# Side-chain changes in a nanobody against a PIG-L family deacetylase

The target was a PIG-L family deacetylase from Nocardiaceae.

Target sequence: MIDLDDEGTPAHLWTAWGAEHRALEIESCQRLVVVAPHPDDEILGAGGLIALARSNDIPVTVVIVTDGEGAYPGSASYTPRALASLRIEESRRAARVVGAQAPTRLGFPDGAVGSREDELTSALRGVLFRETGPDVWCATTWRNDGHPDHEAVGRATAAACTSSGATLLEFPVWMFQWAHPDDSVVPSDRARTLALPAKIVRTKLAAIDEYSSQTIAASTHPADRPILPPHVLERFAGRSETFFV

Starting nanobody, numbered sequentially along the chain: EVQLVESGGGLVQPGGSLRLSCAASGFTFSSRDLIHWVRRAPGKGEELVARILPKYDSTYYADSVKGRFTISADISKNTAYLQMNSLRVEDTAVYYCARGQIIFEGDGLSFSPTHWGQGTLVTVSS

Structure prediction before any mutation:
Amino acid sequence: MIDLDDEGTPAHLWTAWGAEHRALEIESCQRLVVVAPHPDDEILGAGGLIALARSNDIPVTVVIVTDGEGAYPGSASYTPRALASLRIEESRRAARVVGAQAPTRLGFPDGAVGSREDELTSALRGVLFRETGPDVWCATTWRNDGHPDHEAVGRATAAACTSSGATLLEFPVWMFQWAHPDDSVVPSDRARTLALPAKIVRTKLAAIDEYSSQTIAASTHPADRPILPPHVLERFAGRSETFFV
Amino acid sequence: EVQLVESGGGLVQPGGSLRLSCAASGFTFSSRDLIHWVRRAPGKGEELVARILPKYDSTYYADSVKGRFTISADISKNTAYLQMNSLRVEDTAVYYCARGQIIFEGDGLSFSPTHWGQGTLVTVSS
């Protein structure tokens, strides 16, 4: 029997790739909005940006679109309702770690955001109603990240930013697993690298640790395997974050 | 029934070229499908040679073949290809096509090769 364990594109290739990009400079940002499809995406993709913004007294609003209730289908350890309650509390603790206020929750269904994408766009326009102009930065998941919820949230946020004039930043999450730096779909010419001071890296990692439901197995049952095992987390533990502008 | 049928193997001299094909049936390539080319040389374990995610034309190559091998897919023909150039004796192996899926369940991503072809032998010798 042939058996292959494919953990995706090695993290070190992305480290080398990230070193080639222009810096993302925070000086023009006066307010940051981060829009995450599921609780943890805001920390994985932008936890360093959030912490750095807060260390510079930049106001940060975190918006989480779903409660992440669908992360463990078939689990005997988590019901969707219990998982939603758990991930809401994890997100509040993670926000405190990075210095942000408690996240705004939109309550869209996990796994089905695309079916209500127009409603989401309208909600995000409301969030950005008084957040106009390019000195407002809005970070969200990349529109081609692979996960349907990530792509739907990316599209809705882009539309809302067009309406408000806020500067859109798109962070990859799952791209790091399935894509390769040389792929034409990877928009390297739009990539900017945010360098993270050591203290900011430690803060980001502490915030990731608050998401124990995503990093620690609830049981030995296969349905309880963590969403974020060590090889996945490696891609987010470095000294930089990547945004497409 | 998902099936993968490899073809195009054979005997070739060092420096030569071969093109392997992997014809898929029982499914249509989707945004979640990956095709792997895996080889097993005599007395060795499995080596991932190349991987393609056809929807995004996303490819990955082992260091041992980078620059010499090219993976591609024709979605309309439900077929993946491995173009092998500048072949070396150490490329001698049985080459398998394997299908996996990118599975998003909740937040998570899984790469899981679930179906394998029968393999096609490539022999590189002078």

The structures and binding effects were computed, not measured, and may be mistaken.

1. L109W replaced a CDR3 leucine that rested against the target's Trp174 and Gln177. Relative to the starting design, which served as the reference, this was predicted to be an affinity-reducing change. The variant had no reliable pose, so its contacts were unknown. A rigid indole may have been too bulky for the space.

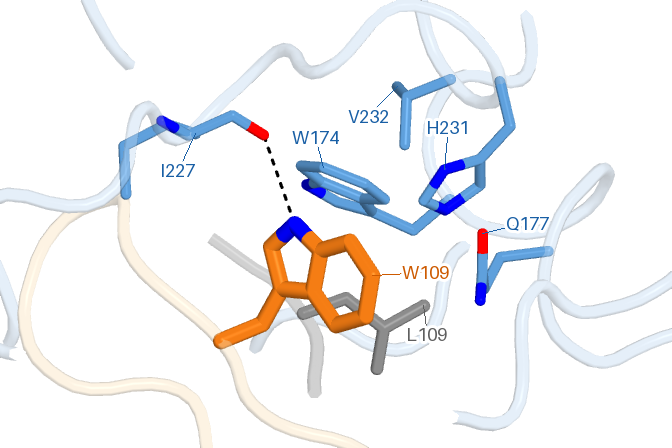
L109W near target Trp174, Gln177 and Ile227, with the old side chain gray, the new one orange and target residues blue. These views use one predicted model apiece and draw its polar contacts as dashes; some don't hold up in repeat predictions, and the text doesn't count them.

2. F111H changed a CDR3 phenylalanine that lay against the target's Asp6, Gly8, Gln177 and Trp178. The binder's predicted hold on the target was looser. The variant could not be placed with confidence, but the smaller, more polar histidine was probably a poor substitute for a ring bridging two stretches of the target.

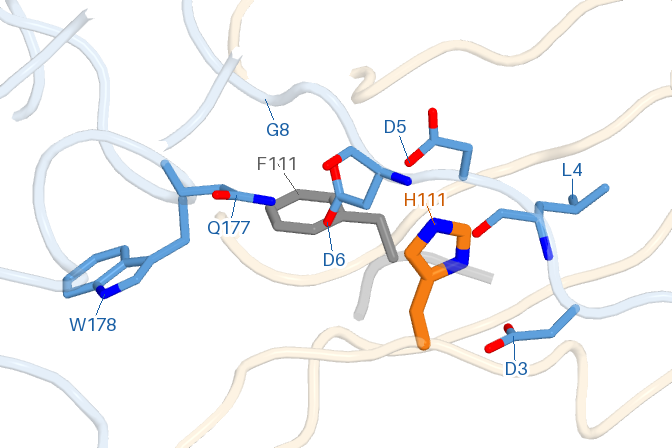
F111H beside target Asp6, Gly8, Gln177 and Trp178.

3. S58F replaced a CDR2 serine that hydrogen-bonded to target Asp183 and the backbone of target Trp178. In a word, the prediction was worse. No dependable pose emerged. Phenylalanine lacks the hydroxyl for those bonds, and its ring may also have crowded the site.

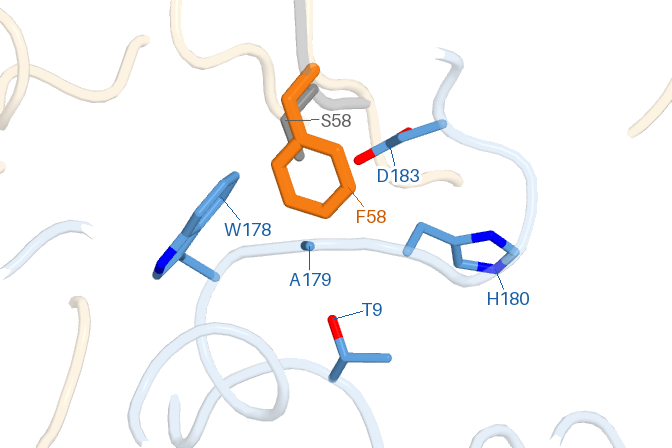
S58F laid onto the reference pose, near target Trp178, His180 and Asp183.

4. L109A trimmed the leucine that touched target Trp174 and Gln177. By prediction, this variant bound about as tightly as the reference, which remained the starting design. Alanine still reached Trp174 but not Gln177, suggesting that leucine's extra carbons had contributed little.

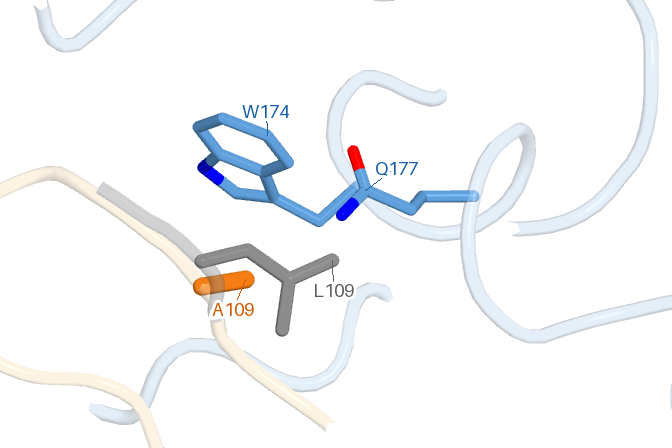
L109A beside target Trp174 and Gln177.

5. R32M+L109M changed a CDR1 arginine that only grazed target Pro148, along with the leucine beside target Trp174 and Gln177. The pair was a large predicted gain for binding and became the reference. Both methionines reached target Trp178, binder Met109 kept the leucine's contacts, and binder Arg51 picked up target Gly8. Flexible, nonpolar chains probably fitted well around the tryptophan, though neither change could be credited alone.

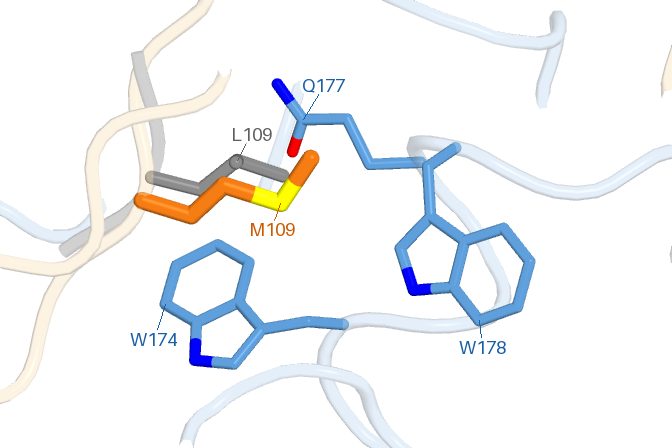
L109M beside target Trp174, Gln177 and Trp178.

6. D107H replaced a CDR3 aspartate that touched the target's His38 and Ala71, formed a salt bridge with its Arg87 and made a backbone hydrogen bond to its Trp174. It also sat near the like-charged target Asp110. In the modelled complex this change enhanced affinity, and it was carried forward. Histidine only brushed target Ile227, and binder Gly106 lost its bond to target His147. Meanwhile, binder Met32 reached target Gly146, and binder Tyr56 touched target Asn144 and hydrogen-bonded to target Glu151. Relief of charge repulsion was possible, but histidine's own contacts did not explain the gain.

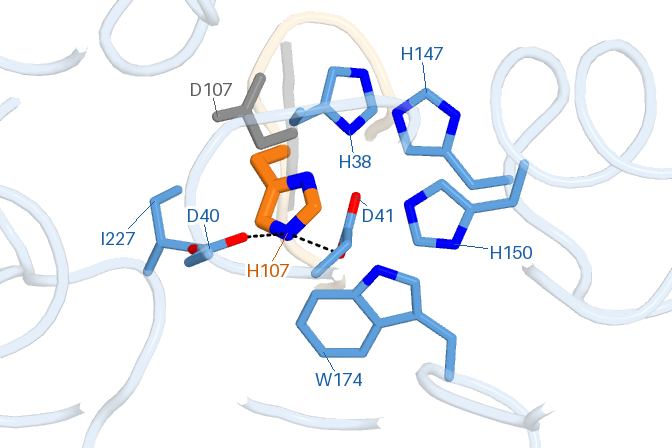
D107H with target His38, Asp40, His147 and Ile227.

7. G100Q added a side chain at a CDR3 position that had no consistent target contact. The predicted hold became much tighter, making this the new reference. Glutamine lay against target Leu4 and hydrogen-bonded to its backbone. The pose shifted: binder Glu46 bonded to the backbone of target Ile2, and binder Arg51 moved its salt bridge from target Asp6 to Asp183. The binder's Met32 and Leu48 left target Gly146 and Leu4, respectively. Glutamine's reach and amide group likely helped anchor the target's N-terminal stretch.

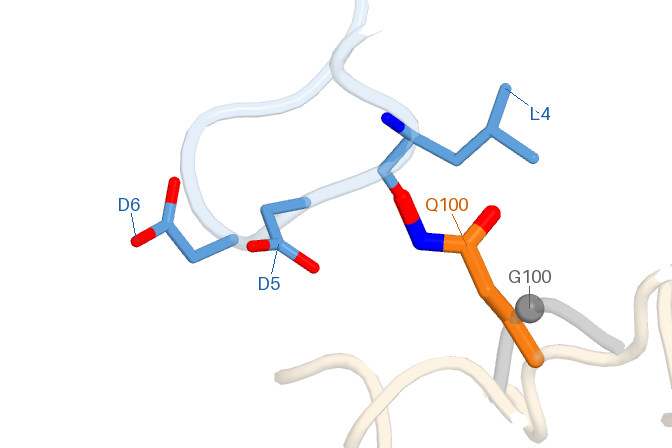
G100Q near target Leu4, Asp5 and Asp6, with the old binder laid onto the new pose.

8. D57S+T59A changed two CDR2 residues beside target Ser184. The aspartate hardly touched it, while the threonine hydrogen-bonded to it through the binder's backbone. The one-word prediction was worse, and the pair was dropped. Those contacts survived, and the binder's Ser58 and Tyr60 even gained others, so the interface did not explain the loss.

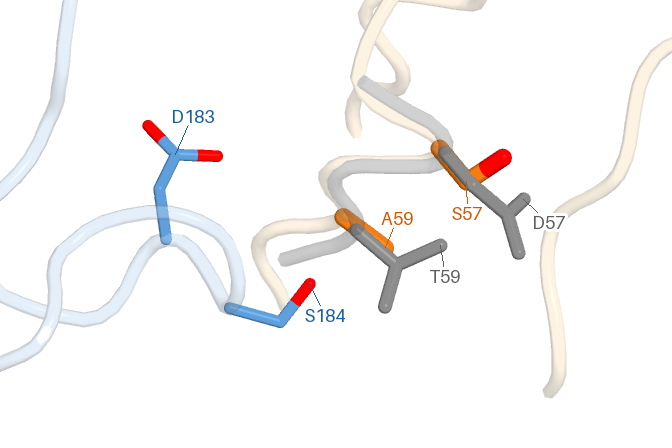
D57S+T59A beside target Asp183 and Ser184.

9. I102L+F104Q altered a CDR3 isoleucine on target Trp178 and a phenylalanine nestled against target Gly146, His147, Pro148 and Trp174. This variant was expected to bind far less tightly than the reference. Leucine still met Trp178, but glutamine found no steady partner. The pose moved, breaking the links from binder Glu46 to target Ile2 and from binder Arg51 to target Asp183. Loss of the aromatic ring was the likelier cause, though this pair could not establish that.

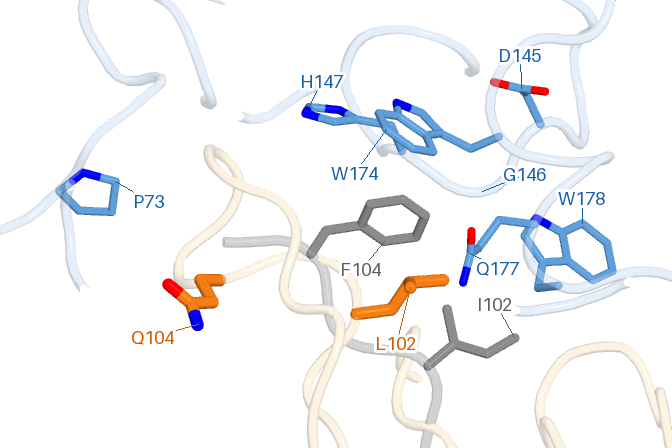
I102L+F104Q near target Gly146, His147, Trp174 and Trp178.

10. F104M changed only that phenylalanine, which lay between the target's Gly146–Pro148 stretch and Trp174. It was a large computed loss for binding. Methionine made no lasting contact either, the pose shifted, and the same two links broke. Since polar and nonpolar replacements both lost contact, the site seemed to need a broad, flat ring.

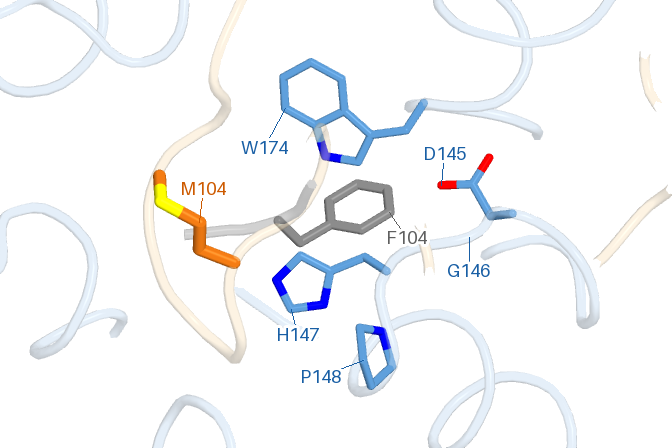
F104M near target Gly146, His147, Pro148 and Trp174.

11. Y56L+S58L removed two CDR2 hydroxyls. The tyrosine touched target Asn144, Glu151, Trp178 and Val185 and hydrogen-bonded to Glu151, while the serine touched Val185 and bonded to its backbone. The pair sharply reduced predicted affinity. Binder Leu56 kept only target Trp178, and binder Leu58 lay against target Trp178 and Val185. Nonpolar contact apparently could not replace the hydrogen bonds and the tyrosine's reach, although each change's share was unknown.

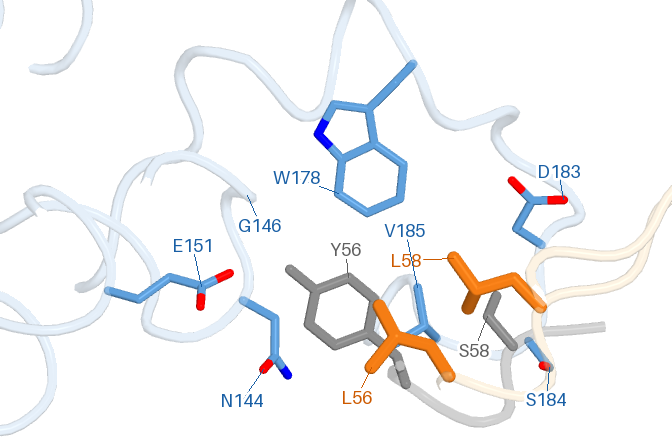
Y56L+S58L near target Asn144, Glu151, Trp178 and Val185.

12. G106V replaced a CDR3 glycine whose backbone, in the current reference, again hydrogen-bonded to target His147. The modelled hold was far looser. No trustworthy pose was found. Branched valine may have crowded the target or prevented a backbone turn that glycine allowed.

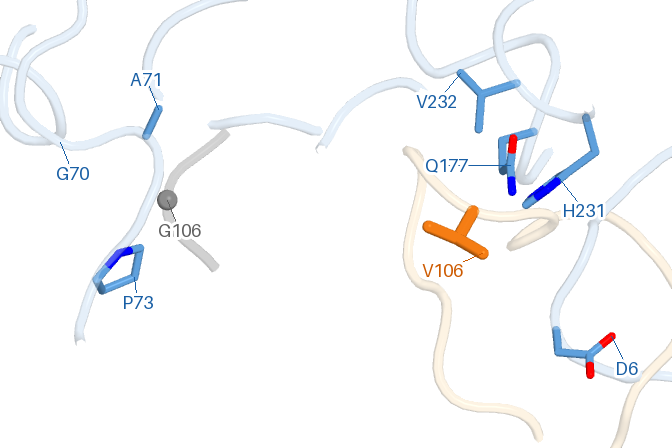
G106V laid onto the reference pose, near target Gly70, Ala71 and Pro73.

13. T59Q+H107D changed the threonine whose backbone bonded to target Ser184 and restored the original CDR3 aspartate. By now, binder His107 lay against target His38, Gly68, Ala71, Asp110 and Ile227, with hydrogen bonds to target Arg87, Asp110 and the Ala71 backbone. In a word, the prediction was neutral, and the reference stood. Glutamine kept the backbone bonds. Aspartate touched fewer residues and sat near Asp110 again, but regained the Arg87 salt bridge. These effects may have balanced, so histidine's earlier advantage perhaps depended on the pose, unless T59Q masked it.

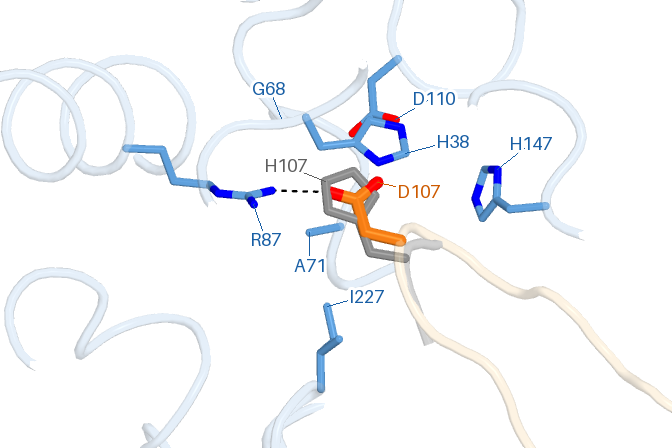
H107D among target His38, Ala71, Arg87 and Asp110.

14. Q100S+H107G shortened the glutamine holding target Leu4 and removed the histidine side chain bonded to target Arg87 and Asp110. The variant was predicted to bind less tightly than the reference. Serine made no stable contact, and in a shifted pose glycine formed a backbone bond with target Arg225. The binder's Glu46 and Arg51 again lost their links to target Ile2 and Asp183. Serine was probably too short to hold Leu4, though either change could have contributed.

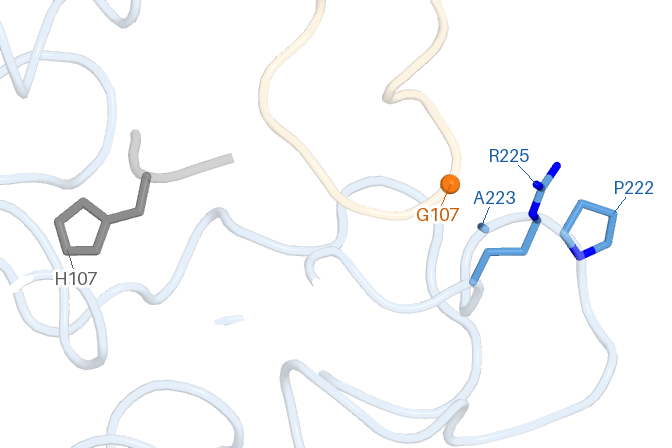
H107G near target Pro222, Ala223 and Arg225, with the old binder laid onto the new pose.

The best design overall was variant 7, carrying R32M+G100Q+D107H+L109M. It had a confidently modelled interface and was predicted to bind far better than the start.

Final sequence: EVQLVESGGGLVQPGGSLRLSCAASGFTFSSMDLIHWVRRAPGKGEELVARILPKYDSTYYADSVKGRFTISADISKNTAYLQMNSLRVEDTAVYYCARQQIIFEGHGMSFSPTHWGQGTLVTVSS

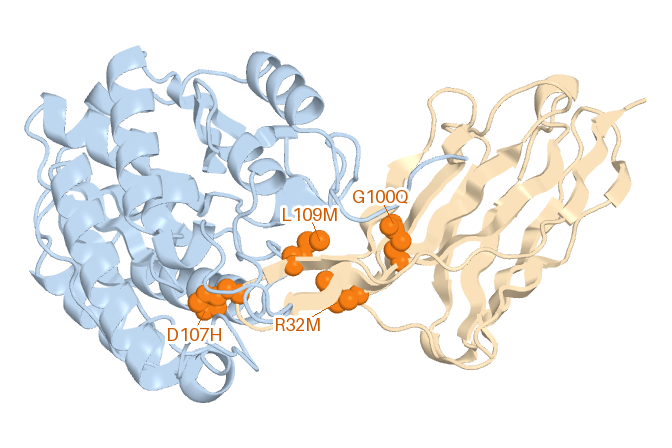
The final complex, with the target pale blue, the binder pale orange and the side chains that differ from the start as orange spheres.

The predictions favored nonpolar cover for the target's Trp174 and Trp178, supplied by the binder's Leu53, Ile102, Phe104, Met109 and Phe111. The methionines at binder positions 32 and 109 helped as a pair, although Met32 was not among the final contacts. Around this core, the predictions favored hydrogen bonds: binder Gln100 to the backbone of target Leu4, binder Tyr56 to target Glu151, and a small binder Ser58 to the backbone of target Val185. Binder position 59 bonded through its backbone, while position 107 accepted histidine or, alongside T59Q, aspartate.

The binder changes to avoid, by these predictions, were large rings at 58 or 109, valine in place of Gly106, and flexible or polar substitutes for the phenylalanines. The paired changes that stripped the hydroxyls from 56 and 58, or shortened 57 and 59 or 100 and 107, were also disfavored.